Step notes on a 76-residue minibinder for the co-chaperone YbbN

The most distinctive feature of this site is an aspartate: a negative charge on a target helix whose neighbouring contact residues are small or uncharged. The target is the co-chaperone YbbN from Micrococcales, and the chain used here may be only one domain of it. Every structure and every verdict below comes from modelled complexes and the scores computed on their interfaces; nothing has been measured.

Target sequence: MEELLKVAAANGVTGSIGDAPAEGEDAEPAPLPPLHQAAVDAIEAGDYAGAIAAYKQALLEQPADADAKAGLAQVELMARLDKLSAAEAESLRDLAAKEPDNVQAQLTVADLDVSGGHIDDAFKRIITFIGRNFGPERETARVRLLELFEVVGTQDERVAKARQGLARVLF
Starting binder sequence: SFRAQLRALRYYFLLKRALERSLRAAAAGVPNGDRSFLRTGRARRKARRMVRAIAREMAEHPDARELVRQIRERLR

In silico complex, binder last:
């Protein structure tokens, strides 16, 4: 909550000119852009493919749309996890422990850790993989880590710490 | 259950995005002046109104109730 309040204060200082807006303008946020509303409606319906398509179209129209970028990463995580059974999710933790160089096992367990709120564990797992693997799977892991940074939020302190950790294993 | 956790994750992301959007809208309305104390208080009140609105919409989704409760506690 404090991070969101700090962001609000900073934006208000940089984004306001003149007097405060009328009190009625604080009652409700502006409507979402149509593609963002379509994505939200699709997520509510469990239609992750539809939500992905909507966010991808929003990014084609405005590549700097940070909300669409974060939304796309979040929906892609949900879509990946939706394909798993409970039994598959349990067995993947065992597989990742037995096969530290199995990129798909490591990345799927990281997805599960993020979904369970174990953010630092997820990032450490992927960064450890990157530090031990110098083949083509290294790039696959790096791309997933960056996507998970978008899921968590690029202003999160755990993301900032993990970016430093990533830089140390890349250089 | 695993499916219940995935539904809770869906609602968590919907709630988080709605909260962030509302706080950005509140920030756009903050006066140009050094009233950081008042801006913080106003942002908190707007966040509480938004969380209450989302909680009413999600009251029929019990997998999200604990998440909504935790957010309300942080906004007190």
């Amino acid at each position: 909550m404090e991070e969101l309040l700090k962001v609000a204060a900073a934006n208000g200082v940089t984004g306001s000119i003149g007097d405060a807006p009328a009190e009625g303008e604080d009652a409700e946020p502006a409507p979402l852009p149509p593609l963002h509303q379509a994505a939200v409606d699709a997520i509510e319906a469990g239609d992750y493919a539809g939500a992905i398509a909507a966010y991808k179209q929003a990014l084609l129209e405005q590549p700097a749309d940070a909300d669409a970028k974060a939304g796309l990463a979040q929906v892609e995580l949900m879509a990946r996890l939706d394909k798993l059974s409970a039994a598959e999710a349990e067995s993947l933790r065992d597989l990742a422990a037995k096969e530290p160089d199995n990129v798909q096992a490591q990345l799927t367990v990281a997805d599960l850790d993020v979904s369970g709120g174990h953010i630092d564990d997820a990032f450490k797992r992927i960064i450890t993989f990157i530090g031990r693997n110098f083949g083509p799977e290294r790039e696959t892991a790096r791309v997933r880590l960056l996507e998970l940074f978008e899921v968590v939020g690029t202003q999160d302190e755990r993301v900032a710490k993990a970016r430093q950790g990533l830089a140390r294993v890349l250089f | 259950s695993f499916r219940a956790q995935l539904r809770a994750l869906r609602y968590y992301f919907l709630l988080k995005r709605a909260l962030e959007r509302s706080l950005r809208a509140a920030a756009a309305g903050v006066p140009n002046g050094d009233r950081s104390f008042l801006r913080t208080g106003r942002a908190r009140r707007k966040a509480r109104r938004m969380v209450r609105a989302i909680a009413r919409e999600m009251a029929e989704h019990p997998d999200a109730r604990e998440l909504v409760r935790q957010i309300r506690e942080r906004l007190r």

That aspartate is D67. On the binder, a long first helix does most of the work. Near its start, F2 packs against target L84, S85, A86, A89 and L112, while R3 forms a salt bridge with D82. L6, L9, F13 and L14 continue along a largely greasy surface that includes L81, M78, L77, V151, I43 and V40. Further on, R17 H-bonds to Y55 and to the backbone of D67, and R24 forms a salt bridge with D67. Each step below changes the incumbent, meaning the best design so far, and is compared with it.

Step 1 is K16W, in the middle of the binder's first helix. K16 reaches the target with an H-bond from its side chain to the backbone of V152. The K16W variant is predicted to bind the target far worse. The model finds no placement it can trust, so no new contacts can be read for W16. A likely reason is that tryptophan is bulky and cannot replace lysine's charged, flexible reach at this edge. The starting design remains the incumbent.

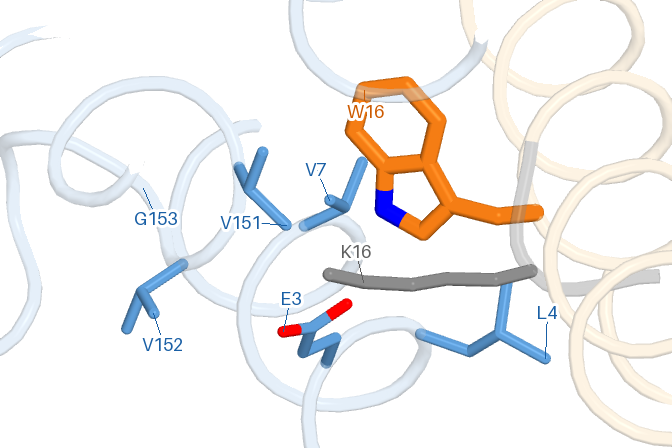
Close-up of K16W, with the old side chain in gray, the new one in orange and target residues including V7, V151 and V152 in blue. These views use one predicted model apiece and draw its polar contacts as dashes; the description keeps to bonds found in a majority of the models.

Step 2 is L6Q. L6 sits near the start of the first helix and packs on target L81. In the presence of L6Q, predicted binding to the target appears plainly diminished. Q6 now H-bonds to the backbone of L81, and the binder shifts slightly. The gained H-bond evidently does not make up for the change, perhaps because a polar side chain suits this greasy contact less well than leucine. The incumbent is unchanged.

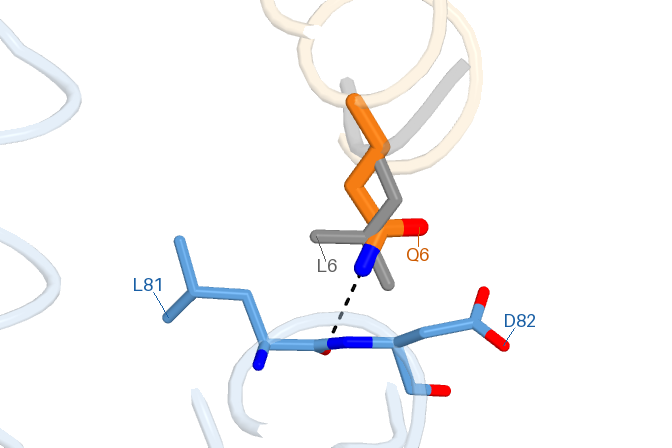
Close-up of L6Q beside target L81 and D82.

Step 3 is E20R, a reversal of charge further along the first helix. E20 has no lasting contact with the target. Carrying E20R, the modelled complex appears about as stable as the incumbent. R20 finds no steady partner either, although the pose shifts and L14 loses its packing on target V40. With neither side chain engaged, a small effect is unsurprising. The mutation is not carried forward.

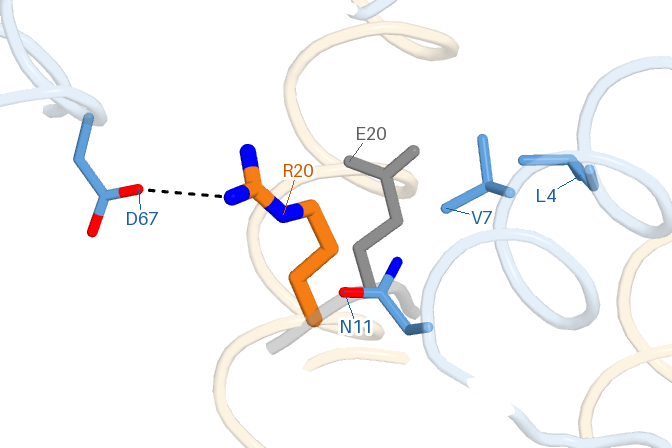
Close-up of E20R with target residues L4, V7, N11 and D67.

Step 4 is V30A, in the loop after the first helix. V30 does not hold on to any target residue. Grafting V30A onto the incumbent leaves its predicted grip on the target about the same. A30 makes no steady contact, and the pose shifts enough for binder L19 to pack on target V7. Trimming a side chain that was not touching the target probably costs little. The incumbent stays as it was.

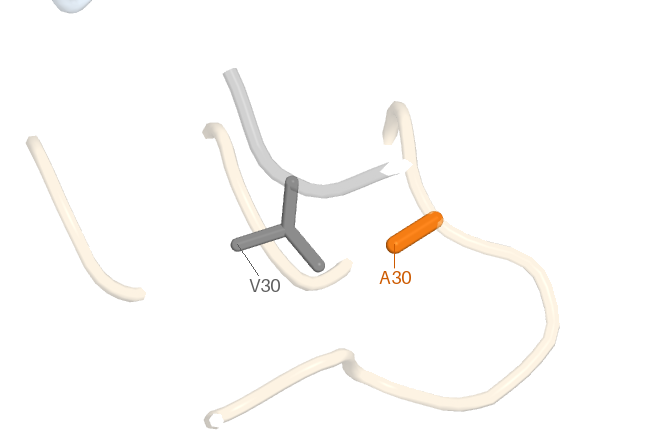
Close-up of V30A, with the old binder laid onto the new pose and no target residue close enough to be drawn.

Step 5 is A28N, close to the end of the first helix. A28 makes no steady contact with the target. The A28N variant is predicted to bind the target far better. N28 does not touch the target steadily either, though the whole pose shifts. The contacts do not explain the size of this gain. Asparagine is common near helix ends, so an effect on the binder's own shape is possible, but that is only a guess. A28N is kept, and the design carrying it becomes the incumbent.

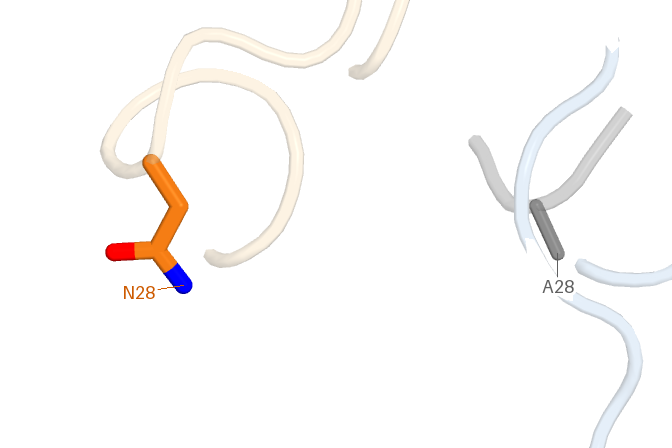
Close-up of A28N, with the old binder laid onto the new pose and no target residue close enough to be drawn.

Step 6 combines R17G in the first helix with M50W in the second. In the incumbent, R17 is busy: it H-bonds to target Y55 and to the backbone of D67, forms a salt bridge with D67, and packs on G71 and Q74. M50 has no steady contact. In the presence of R17G and M50W, predicted binding to the target appears severely diminished. G17 touches nothing steadily, while W50 packs on target E44. Binder T40 picks up packing and a backbone H-bond at A27, and R10 loses M78. Glycine has no side chain to replace the arginine's contacts, but this pair alone cannot show which mutation does the harm. Neither is kept.

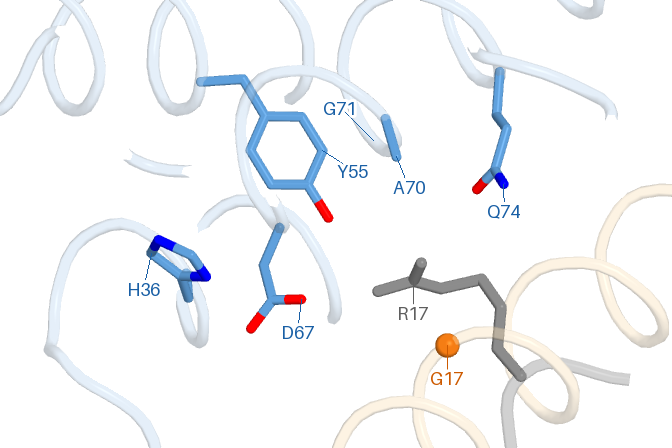
Close-up of R17G with target residues including Y55, D67, G71 and Q74.

Step 7 is R10E, on the first helix. R10 packs on target I43, Y48 and M78. Carrying R10E, the modelled complex appears far less stable than the incumbent. The placement cannot be trusted, so the contacts of E10 remain unknown. One plausible reason is charge: target E44 lies close by, and a second negative charge would be unwelcome there. R10 stays.

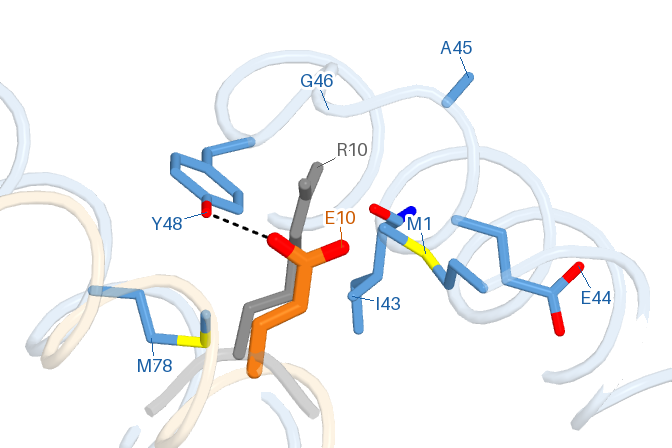
Close-up of R10E with target residues including I43, E44, Y48 and M78.

Step 8 combines L9N in the first helix with R42D in the second. L9 packs on target M78 and S115; R42, which met D26 in the starting design, has no steady contact in the incumbent. Grafting L9N and R42D onto the incumbent greatly loosens its predicted grip on the target. N9 H-bonds to S115 and still packs on it, but leaves M78, and D42 touches nothing steadily. Elsewhere L19 gains L4, R21 gains an H-bond to the backbone of A30, and A25 gains P29, while R10 loses M78 and F13 loses L77 and V151. Polar asparagine may fit poorly beside M78, but the two mutations are not separated. Both are dropped.

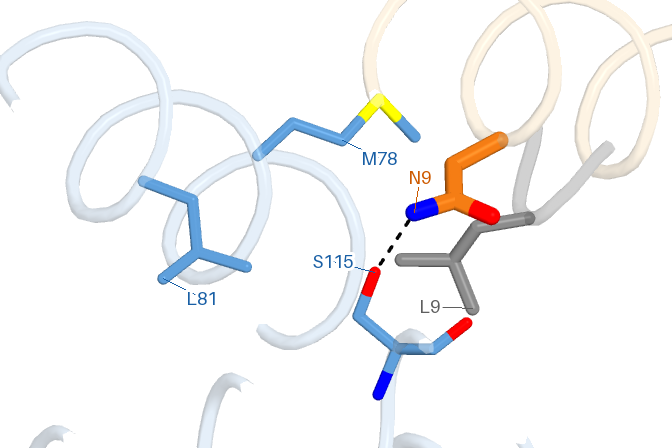
Close-up of L9N with target residues M78, L81 and S115.

Step 9 is F13Y, which adds one hydroxyl to a ring in the first helix. F13 packs on target Q74, L77, M78 and V151. The F13Y variant is predicted to bind the target far worse. The binder settles in a different pose, where Y13 packs on I43, Q74 and M78 and H-bonds to Y55, but no longer meets L77 or V151. The added polar group probably sits badly in a greasy pocket, and the new H-bond does not compensate. F13 stays.

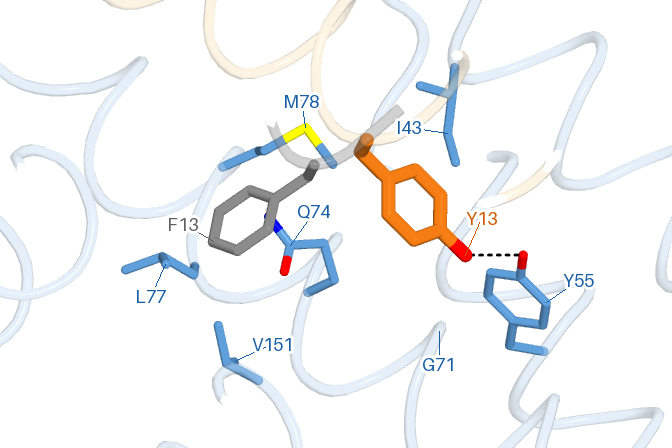
Close-up of F13Y with target residues including Y55, Q74, L77, M78 and V151.

Step 10 is R17G on its own, removing the same H-bonds, salt bridge and packing around Y55, D67, G71 and Q74 as in step 6. In the presence of R17G, predicted binding to the target appears severely diminished. The pose is different, and G17 has no steady contact. M50W is therefore not needed for a large loss; giving up the arginine's charge and reach is the likely cause. R17 stays.

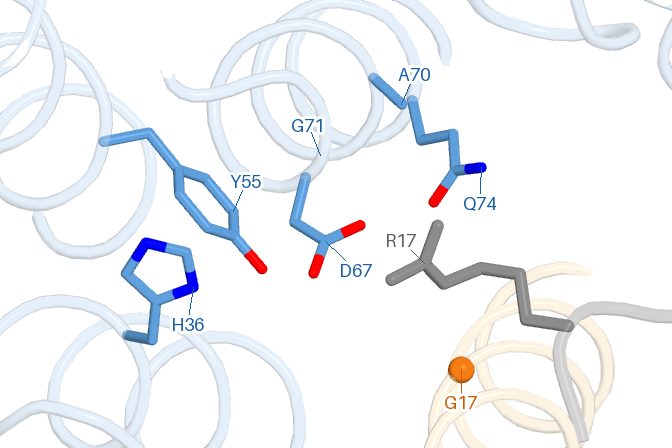
Close-up of R17G alone, with target residues including Y55, D67, G71 and Q74.

Step 11 is R10M, which removes the charge at position 10 but keeps a long side chain. As before, R10 packs on target I43, Y48 and M78. Carrying R10M, the modelled complex appears far less stable than the incumbent. M10 keeps only I43. R17 gains an H-bond to Q74 but loses the one to the backbone of D67, and L14 loses E44. Length and grease alone seem insufficient here, perhaps because the positive charge matters near E44. The incumbent is unchanged.

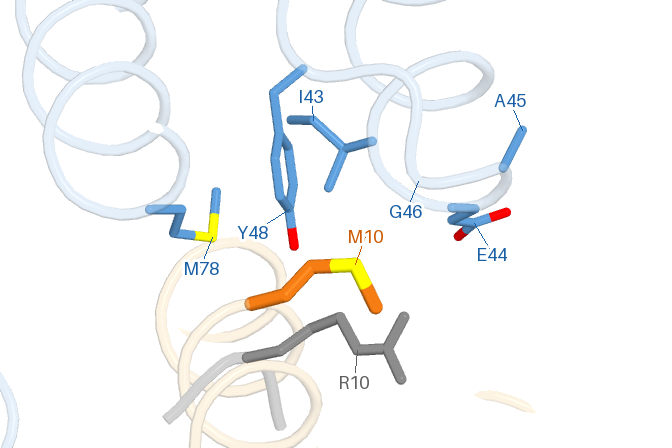
Close-up of R10M with target residues including I43, E44, Y48 and M78.

Step 12 combines K16R in the first helix with E60D in a loop. K16 now only grazes target Q74, V151 and V152, and E60 has no steady contact. Grafting K16R and E60D onto the incumbent plainly improves its predicted grip on the target. R16 H-bonds to the backbone of V151, and D60 lightly touches G116. R21 gains H-bonds to the backbones of A30 and P31, while R17 gives up G71. Arginine keeps lysine's positive charge and offers more H-bonding groups, which may help, though the pair shares the credit. Both are kept, giving a new incumbent.

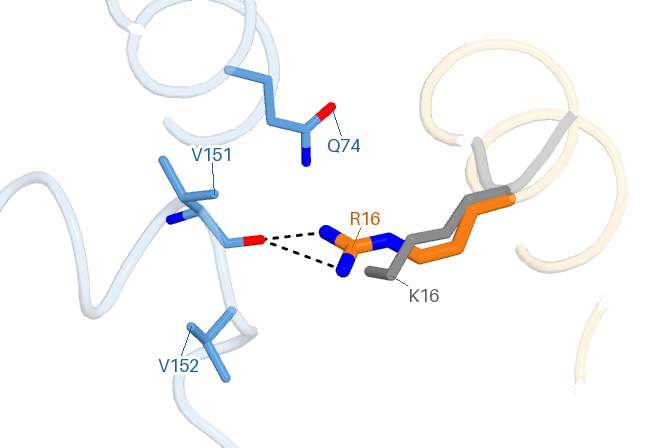
Close-up of K16R with target residues Q74, V151 and V152.

Step 13 is L9I. In the present incumbent, L9 packs on target S115. The L9I variant is predicted to bind the target about as well. I9 packs on S115 just as L9 did. The two side chains are equally greasy and the same size, which fits the lack of change. The incumbent keeps L9.

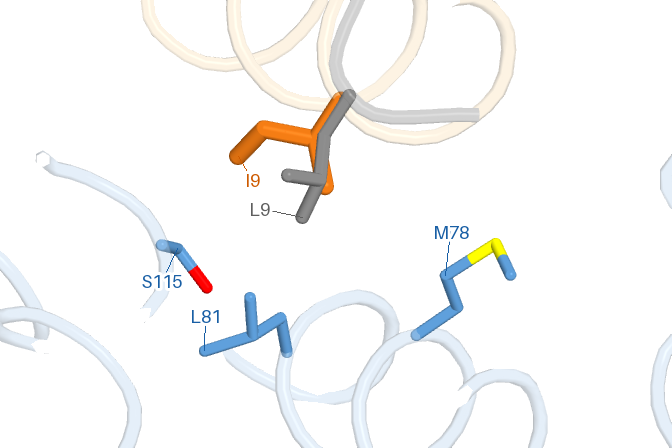
Close-up of L9I with target residues M78, L81 and S115.

Step 14 is R24F, towards the end of the first helix. R24 began with a salt bridge to target D67, but has no steady contact in the incumbent. In the presence of R24F, predicted binding to the target appears essentially unaffected. F24 finds no steady contact. As the pose shifts, R17 regains its salt bridge with D67, while R21 loses its H-bonds to the backbones of A30 and P31. These changes may offset each other. R24 is retained.

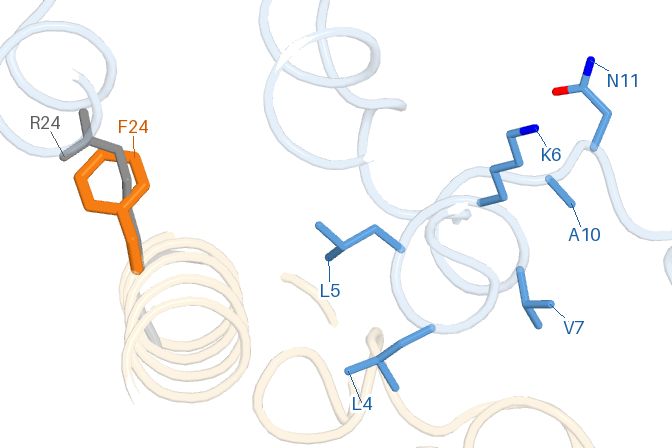
Close-up of R24F with target residues including L4, V7, A10 and N11.

Step 15 combines R24W with H61L. R24 is still without a steady contact, whereas H61, in a loop, packs on target G116 and G117 and H-bonds to the backbone of G117. Carrying R24W and H61L, the modelled complex appears plainly less stable than the incumbent. W24 packs on A8. L61 keeps the two glycines but not the H-bond, which a leucine side chain cannot make. R17 gains a salt bridge with D67 and loses Q74. The lost H-bond is a plausible cause, but the mutations are not separated. Neither is kept.

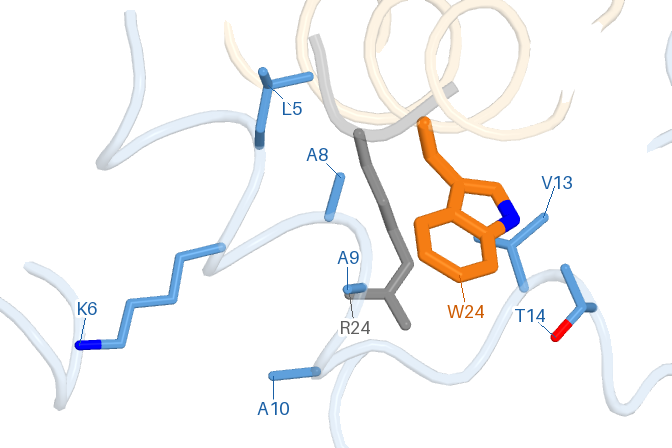
Close-up of R24W with target residues including A8, A9, V13 and T14.

Step 16 combines R10F with R42L. R10 now H-bonds to the backbones of target I43 and E44, as well as packing on I43, Y48 and M78; R42 still has no steady contact. Grafting R10F and R42L onto the incumbent plainly loosens its predicted grip on the target. F10 packs on I43, E44 and M78, but cannot make the side-chain H-bonds. L6 gains M78 and D82, and R16 gains an H-bond to the backbone of V152, while F2 loses S85 and A86 and L14 loses I43. Losing arginine's polar, charged group may be the reason, with R42L as a possible contributor. The incumbent stands.

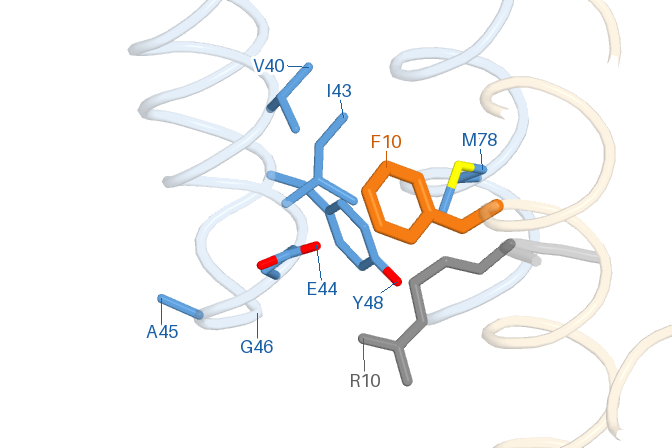
Close-up of R10F with target residues including I43, E44, Y48 and M78.

The best design overall is therefore the one from step 12, carrying A28N, K16R and E60D. Its binding is predicted to be far better than that of the starting design, with a confidently modelled interface.

Final binder sequence: SFRAQLRALRYYFLLRRALERSLRAAANGVPNGDRSFLRTGRARRKARRMVRAIAREMADHPDARELVRQIRERLR

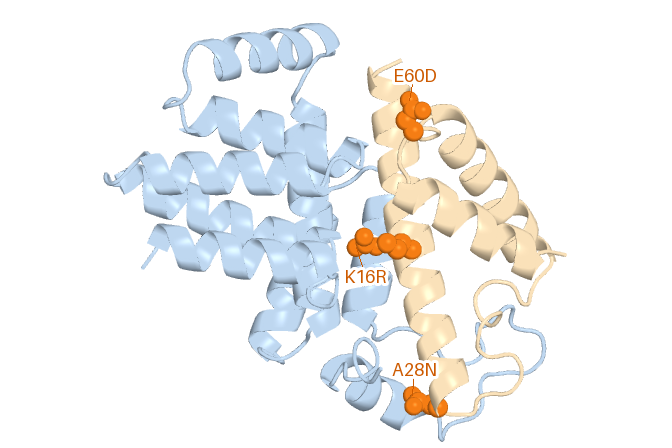
The whole final complex, with the target in pale blue, the binder in pale orange and the side chains that differ from the start as orange spheres.

What the predictions favor for this target is a first helix with a greasy face and well-placed positive charges. Position 13 wants phenylalanine against L77, M78 and V151; even one added hydroxyl is costly. Position 6 prefers leucine to glutamine beside L81. Position 9 accepts leucine or isoleucine, while asparagine there is suspect, having been tried only alongside R42D. F2 and L14 also pack on the target throughout the final model, but neither was varied.

Position 17 wants arginine, near D67 and Q74, and glycine there is to be avoided. Position 10 also favors arginine, by I43, E44, Y48 and M78: glutamate and methionine each fare far worse, and phenylalanine does worse in a pair. At position 16, tryptophan is a poor choice and arginine looks promising, although its gain came together with E60D. H61 seems worth keeping for its H-bond at G117, with the same caution about paired mutations. R3, facing D82, fits the pattern of positive charge meeting negative, but is untested.

Positions 20, 24 and 30 tolerate the single changes tried, as expected where the side chain has no steady contact. A28N is the reminder that contacts are not everything: it brings a large predicted gain without touching the target, and its cause remains open.